# Minibinder recognition of a clostridial XRE family regulator

The target is an XRE family transcriptional regulator from Clostridia.

Target sequence: MTIATIKLNLKAFQNLTNGLKDSDIAKRMGISTVQLWRVRLPDNDPRHNDPGVDFVAGLLAAFPGVKFEDVFFLDGPLRQRKRDSSGTEVSQVAEA

Starting minibinder: SDEEELRRELERQIDEAAREARREVRGGPDRETPESMIRFARRILEEVDDREELIAVADVIIQILIAVRVILRRLRRRRSQ

Folding the sequences together gives this model.
Amino acid sequence: MTIATIKLNLKAFQNLTNGLKDSDIAKRMGISTVQLWRVRLPDNDPRHNDPGVDFVAGLLAAFPGVKFEDVFFLDGPLRQRKRDSSGTEVSQVAEA
Amino acid sequence: SDEEELRRELERQIDEAAREARREVRGGPDRETPESMIRFARRILEEVDDREELIAVADVIIQILIAVRVILRRLRRRRSQ
């Protein structure tokens, strides 16, 4: 059984913050540069942190008009599976 | 059941966050961010089909609502300056 976790969409974040230095990004978000660095590490790096509440709030407050789902996603057996799947509604047209 | 109680509690927390956002922010762009986050949390809850999925998302929903409170606190500070 998997607990859902919040993950950063790194490509979307890089696009959003293009041209900004890490120190400027961290200051604007109200987080440390270490926390900014750790969240962007690969998930399997032991120094990685998932985005926490302060990261999420900081990002969305610093960039008005950005939605949660524009820059974050949930990891686990949930939203993407349900939307992509629609599995039981795959019609059986091949048999006709 | 445990599932119905958890769902009801999450709904209560979402509704409380919505009431707080309406109280703390009069409208316009400053309210869009917390309201979009609350809508997203509500949508997660509405799309959950079974107990295992509900348990899987419960902590994330709470984290989103806590982030809303942080954002509202930051907006309040700006208004006071």

All structures and binding outcomes here are predictions, with no laboratory measurements behind them.

## Helix 2, the loop and helix 3

The first candidate makes the binder mutations I44->W and D49->W, and predicted affinity falls. On helix 2, I44 rests against target L74, while tryptophan also reaches target L78 and Q80. In the loop, W49 meets target R81, where aspartate had no stable partner. The added contacts do not explain the loss, and the starting design remains the current lead.

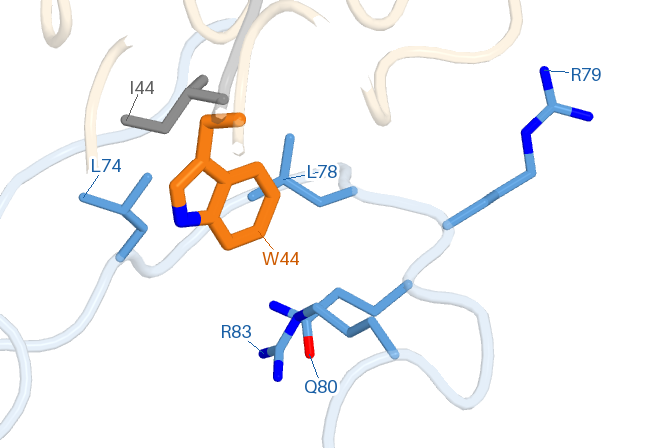
I44->W near target L74, L78 and Q80, with the old side chain gray, the new one orange and target residues blue. In every panel, a dashed line is a polar contact in that particular model; some don't hold up in repeat predictions, and the text doesn't count them.

Pairing F40->R with V60->H brings a large predicted loss. F40 on helix 2 lies against target F68 and E69, and V60 on helix 3 fits among target A4, T5, I6 and L74. The candidate cannot be placed reliably, so its contacts are unknown. Burying polar groups against this mostly nonpolar surface is a plausible cause.

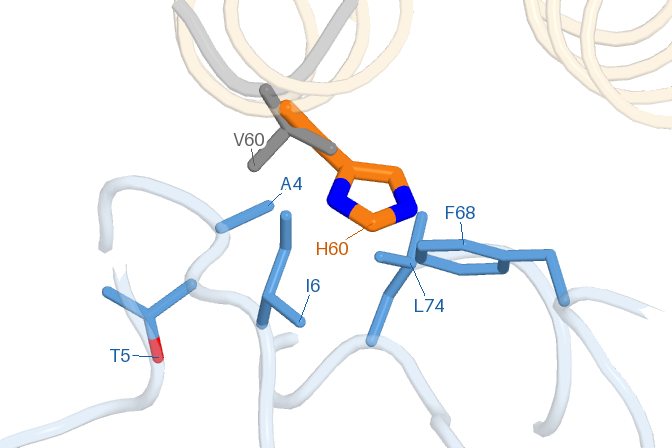
V60->H, laid onto the earlier design's pose, among target A4, T5, I6, F68 and L74.

With F40->L and E47->K, predicted affinity holds about level, and neither is kept. Leucine retains target F68 but not E69, and binder I64 also loses target F68. On helix 2, K47 gives up only a glancing contact with target K82. A smaller hydrophobic residue at position 40 seems tolerable in this setting.

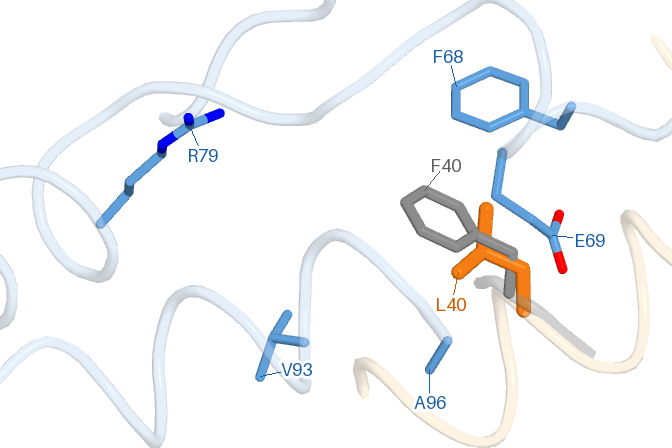
F40->L beside target F68 and E69.

D49->E, V70->I and S80->A together yield a predicted gain. The longer glutamate reaches from the loop to form a salt bridge with target R81. On helix 3, I70 keeps valine's contact with target A57 and adds target V53, while position 80 has no lasting contact in either form. Charge pairing, fuller packing or both may be responsible. This candidate becomes the current lead.

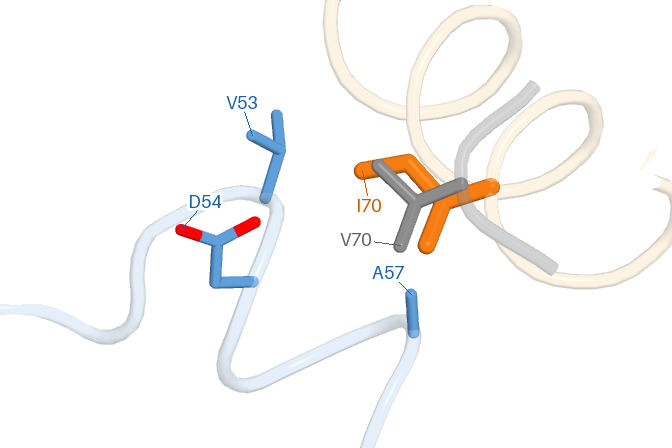
V70->I beside target V53, D54 and A57.

Predicted affinity falls sharply with S36->E and F40->M, both on helix 2. Serine only grazes target K67 and F68; glutamate leans on that lysine but brings its negative charge close to target E69. Methionine keeps target F68 while losing the ring's contacts with target E69 and L74. Repulsion and thinner packing probably both matter.

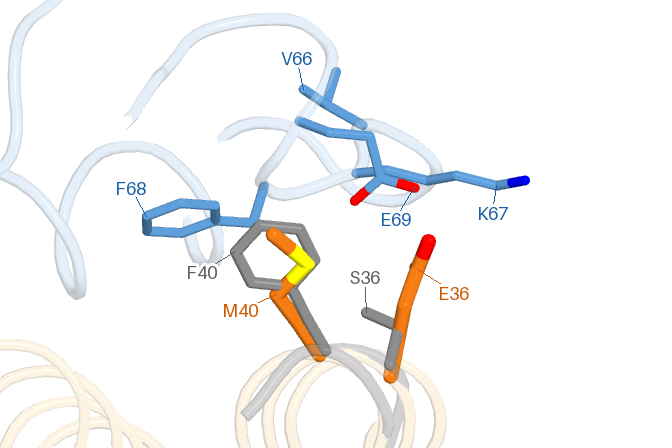
F40->M and S36->E near target K67, F68 and E69, with the old binder laid onto the new pose.

## Around target A4, L60 and A61

On helix 3, A56->V with R74->Y gives a predicted loss. Valine preserves alanine's backbone hydrogen bond to target A4 and its contact with target P77, and adds target I3 and L78. Tyrosine forfeits arginine's hydrogen bond to the backbone of target M29 and finds no replacement. That missing bond may matter, as may valine's lower preference for helices.

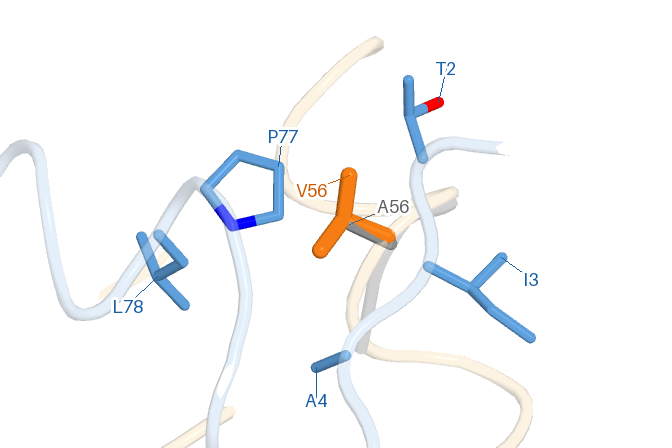
A56->V among target I3, A4, P77 and L78.

The next candidate carries E32->H and M37->K on helix 2, and predicted affinity falls steeply. In the current lead, E32 has no stable partner, whereas M37 covers target L60. No dependable pose emerges for the candidate, but a charge placed against that leucine is the likelier source of trouble.

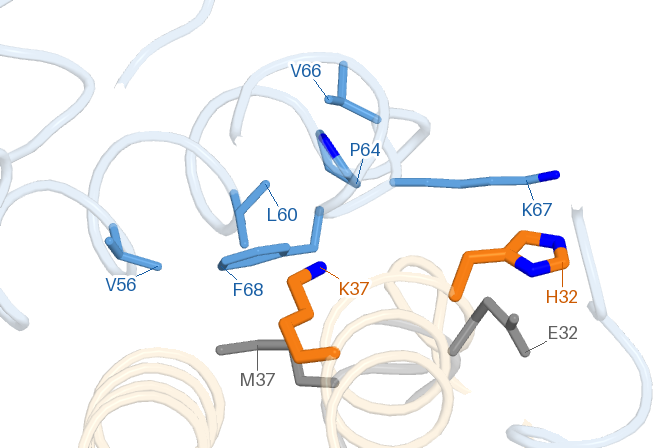
M37->K and E32->H near target L60, K67 and F68.

P29->A and I71->L leave predicted affinity essentially unchanged. Position 29 on helix 2 loses a faint touch on target P64 and G65, while position 71 on helix 3 moves from target A57 to A61. Binder T33 and S36 gain hydrogen bonds to the target backbone and binder E32 meets target K67, but binder A67 leaves target A57. These exchanges may cancel, and the current lead stands.

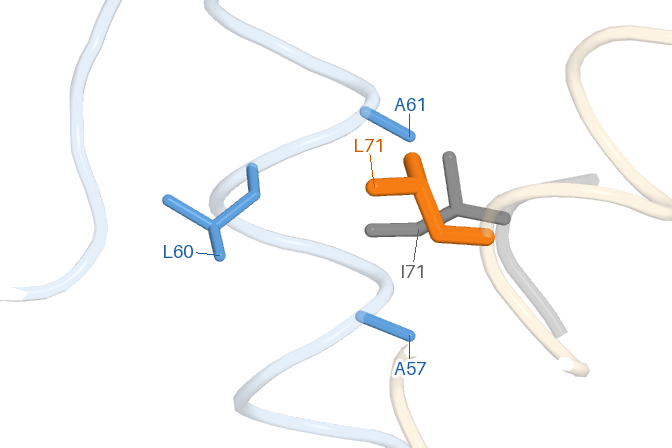
I71->L beside target A57, L60 and A61.

When I71->L comes with R74->I, predicted affinity rises. Both side chains settle on target A61, giving up target A57 and the hydrogen bond to target M29, respectively. Binder S36 now bonds to the backbone of target F68, binder M37 reaches the same residue, and binder E53 meets target L78, although binder V60 and A67 lose some packing.

Since I71->L brought no predicted gain in its earlier pairing, R74->I or the combination is the likely cause, perhaps because two nonpolar side chains suit alanine's methyl group. Both mutations join the current lead.

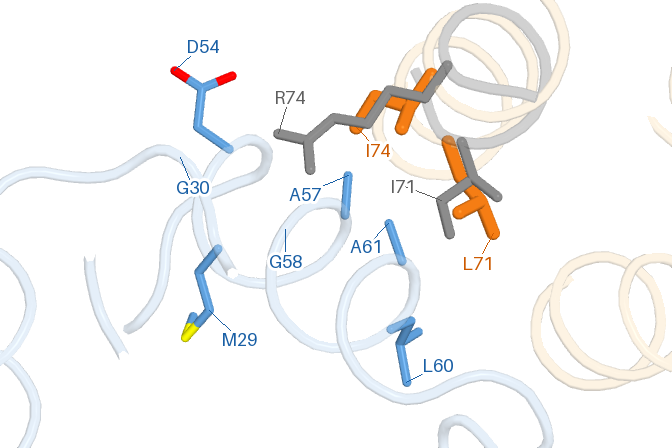
R74->I and I71->L near target M29, A57 and A61.

## Around target R81, L74 and V53

A predicted loss follows E47->K, E49->K and E53->F. These glutamates run from helix 2 through the loop into helix 3. E47 pairs with target K82 and makes a backbone hydrogen bond to target R81, with which E49 and E53 form salt bridges. All these links disappear: K47 merely brushes target V93, K49 has no stable partner, and F53 keeps only target L78. This basic patch appears to prefer acidic neighbors.

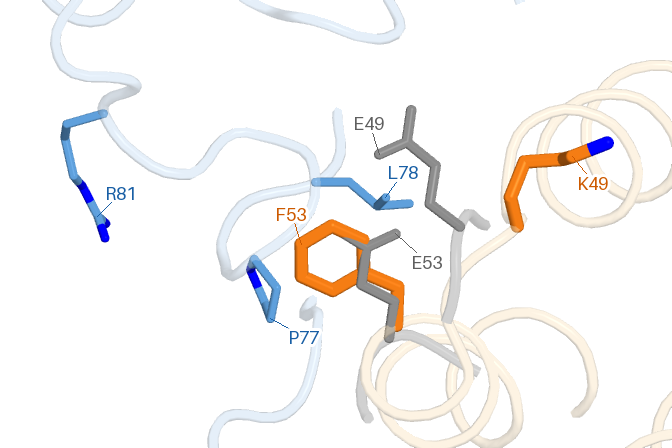
E53->F and E49->K near target P77, L78 and R81.

M37->Q, R43->E and I44->N, all on helix 2, produce a large predicted loss. Glutamine still meets target L60 and F68, but E43 leaves target A96 and N44 scarcely reaches target L74. The binder shifts, losing hydrogen bonds to target F68 and R81. Polar amides are probably poor substitutes for hydrocarbon here, although no single mutation can be blamed.

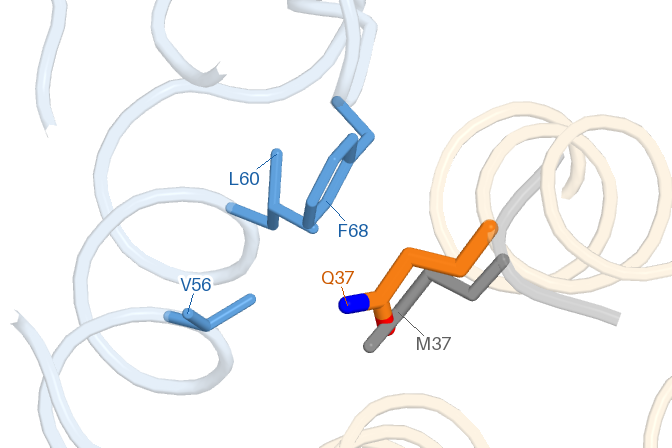
M37->Q beside target V56, L60 and F68.

Predicted affinity hardly moves with E24->K, I66->T and R76->A, and none is carried forward. Positions 24 on helix 1 and 76 on helix 3 have no stable target partner before or after. On helix 3, threonine touches target V53 as isoleucine did, possibly through its methyl group. Binder S36 loses its hydrogen bond to target F68, which suggests that this bond is dispensable.

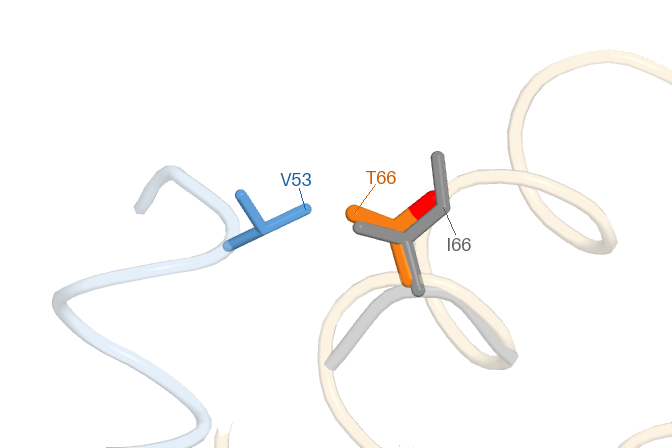
I66->T beside target V53.

## Along helix 3 and back to helix 2

The candidate with I74->V and R78->F shows a predicted loss. The shorter valine still touches target A61. Binder R78 both lies against that alanine and hydrogen bonds to its backbone, whereas phenylalanine, with no side-chain donor, makes no lasting contact. Losing this anchor is a reasonable explanation, though reduced bulk at position 74 may contribute.

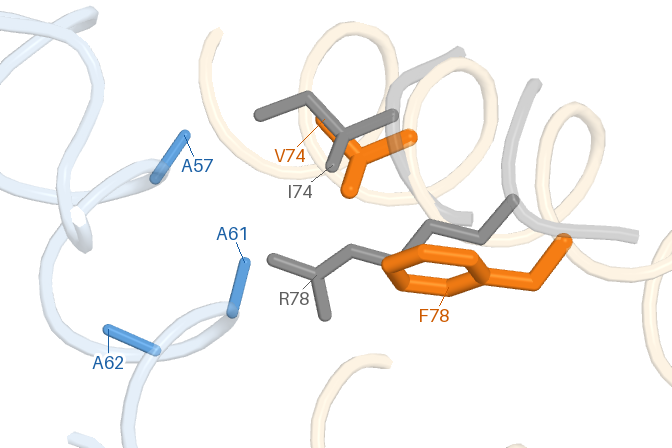
I74->V and R78->F near target A57, A61 and A62.

Combining I44->M, E53->W and V57->T makes predicted affinity fall sharply. Methionine keeps target L74 and adds target L78. Tryptophan spreads over target T2 to A4 and G76 to L78, but sacrifices the salt bridge to target R81, against which binder E47 now packs in place of E49. Threonine only skims target L78, where valine sat firmly. Wider coverage apparently cannot repay the lost charge pair and snug nonpolar fit.

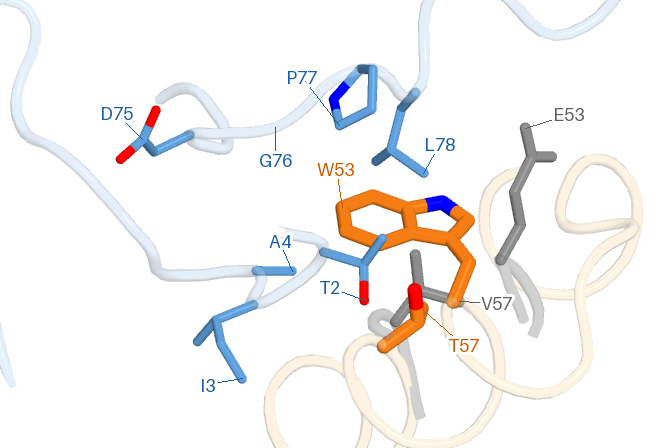
E53->W and V57->T near target T2, I3, A4, P77 and L78.

A56->V returns alongside L71->H, and the result is a predicted loss. Valine again keeps the bond to target A4 and adds target I3. Histidine retains target A61 and reaches target L60, setting a polar ring on nonpolar side chains, while binder E47 loses its hydrogen bond to target R81. Both candidates containing V56 fare worse, which casts suspicion on it without isolating it.

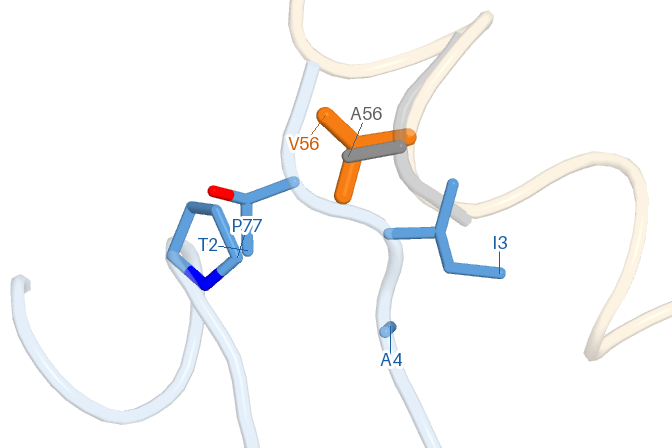
A56->V beside target I3, A4 and P77.

With R43->E, E47->D and I74->Q, predicted affinity falls. E43 loses target A96. D47 keeps glutamate's charge but neither of its links to target R81 and K82, and binder E49 no longer packs against that arginine. Glutamine stays on target A61, though it is more polar than isoleucine. The pattern suggests that reach matters as well as charge at position 47.

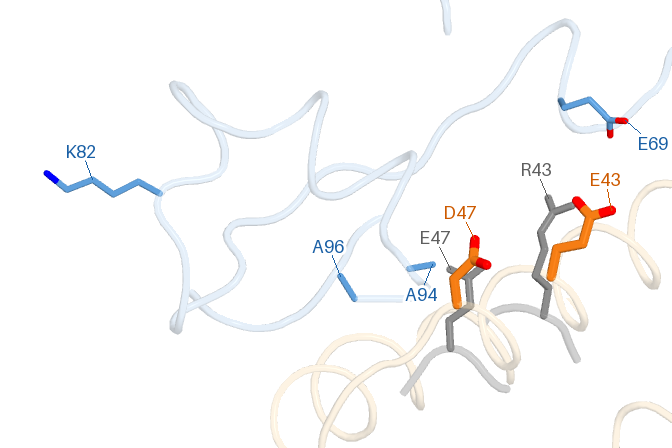
E47->D and R43->E near target E69, K82 and A96.

## The whole interface

The best design overall is the candidate that introduces I71->L and R74->I, on top of D49->E, V70->I and S80->A. It shows a large predicted gain over the start, with a confidently modelled interface.

Final minibinder: SDEEELRRELERQIDEAAREARREVRGGPDRETPESMIRFARRILEEVEDREELIAVADVIIQILIAVRILLRILRRRRAQ

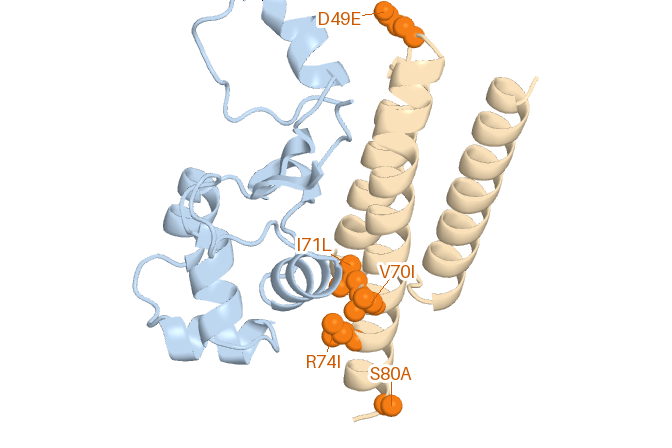
The final complex, with the target pale blue, the binder pale orange and side chains that differ from the start as orange spheres.

The predictions favor a nonpolar face built from two binder helices. On helix 2, M37, F40 and I44 cover target L60, F68 and L74, with leucine apparently tolerated at position 40. On helix 3, a small A56 bonds to the backbone of target A4, V57 meets target L78, and V60 fits among target A4, I6 and L74. Farther along, aliphatic I70, L71 and I74 cover target V53, A57 and A61.

Around that face, the predictions favor glutamates at binder positions 47, 49 and 53, opposite target R81 and K82, and an arginine at position 78 to bond with the backbone of target A61. Although the mutations come in groups, leaving individual effects uncertain, the predictions argue against charged or polar residues in the central nonpolar patch, an acid beside target E69, and bulky substitutions that buy extra contact at the cost of a salt bridge.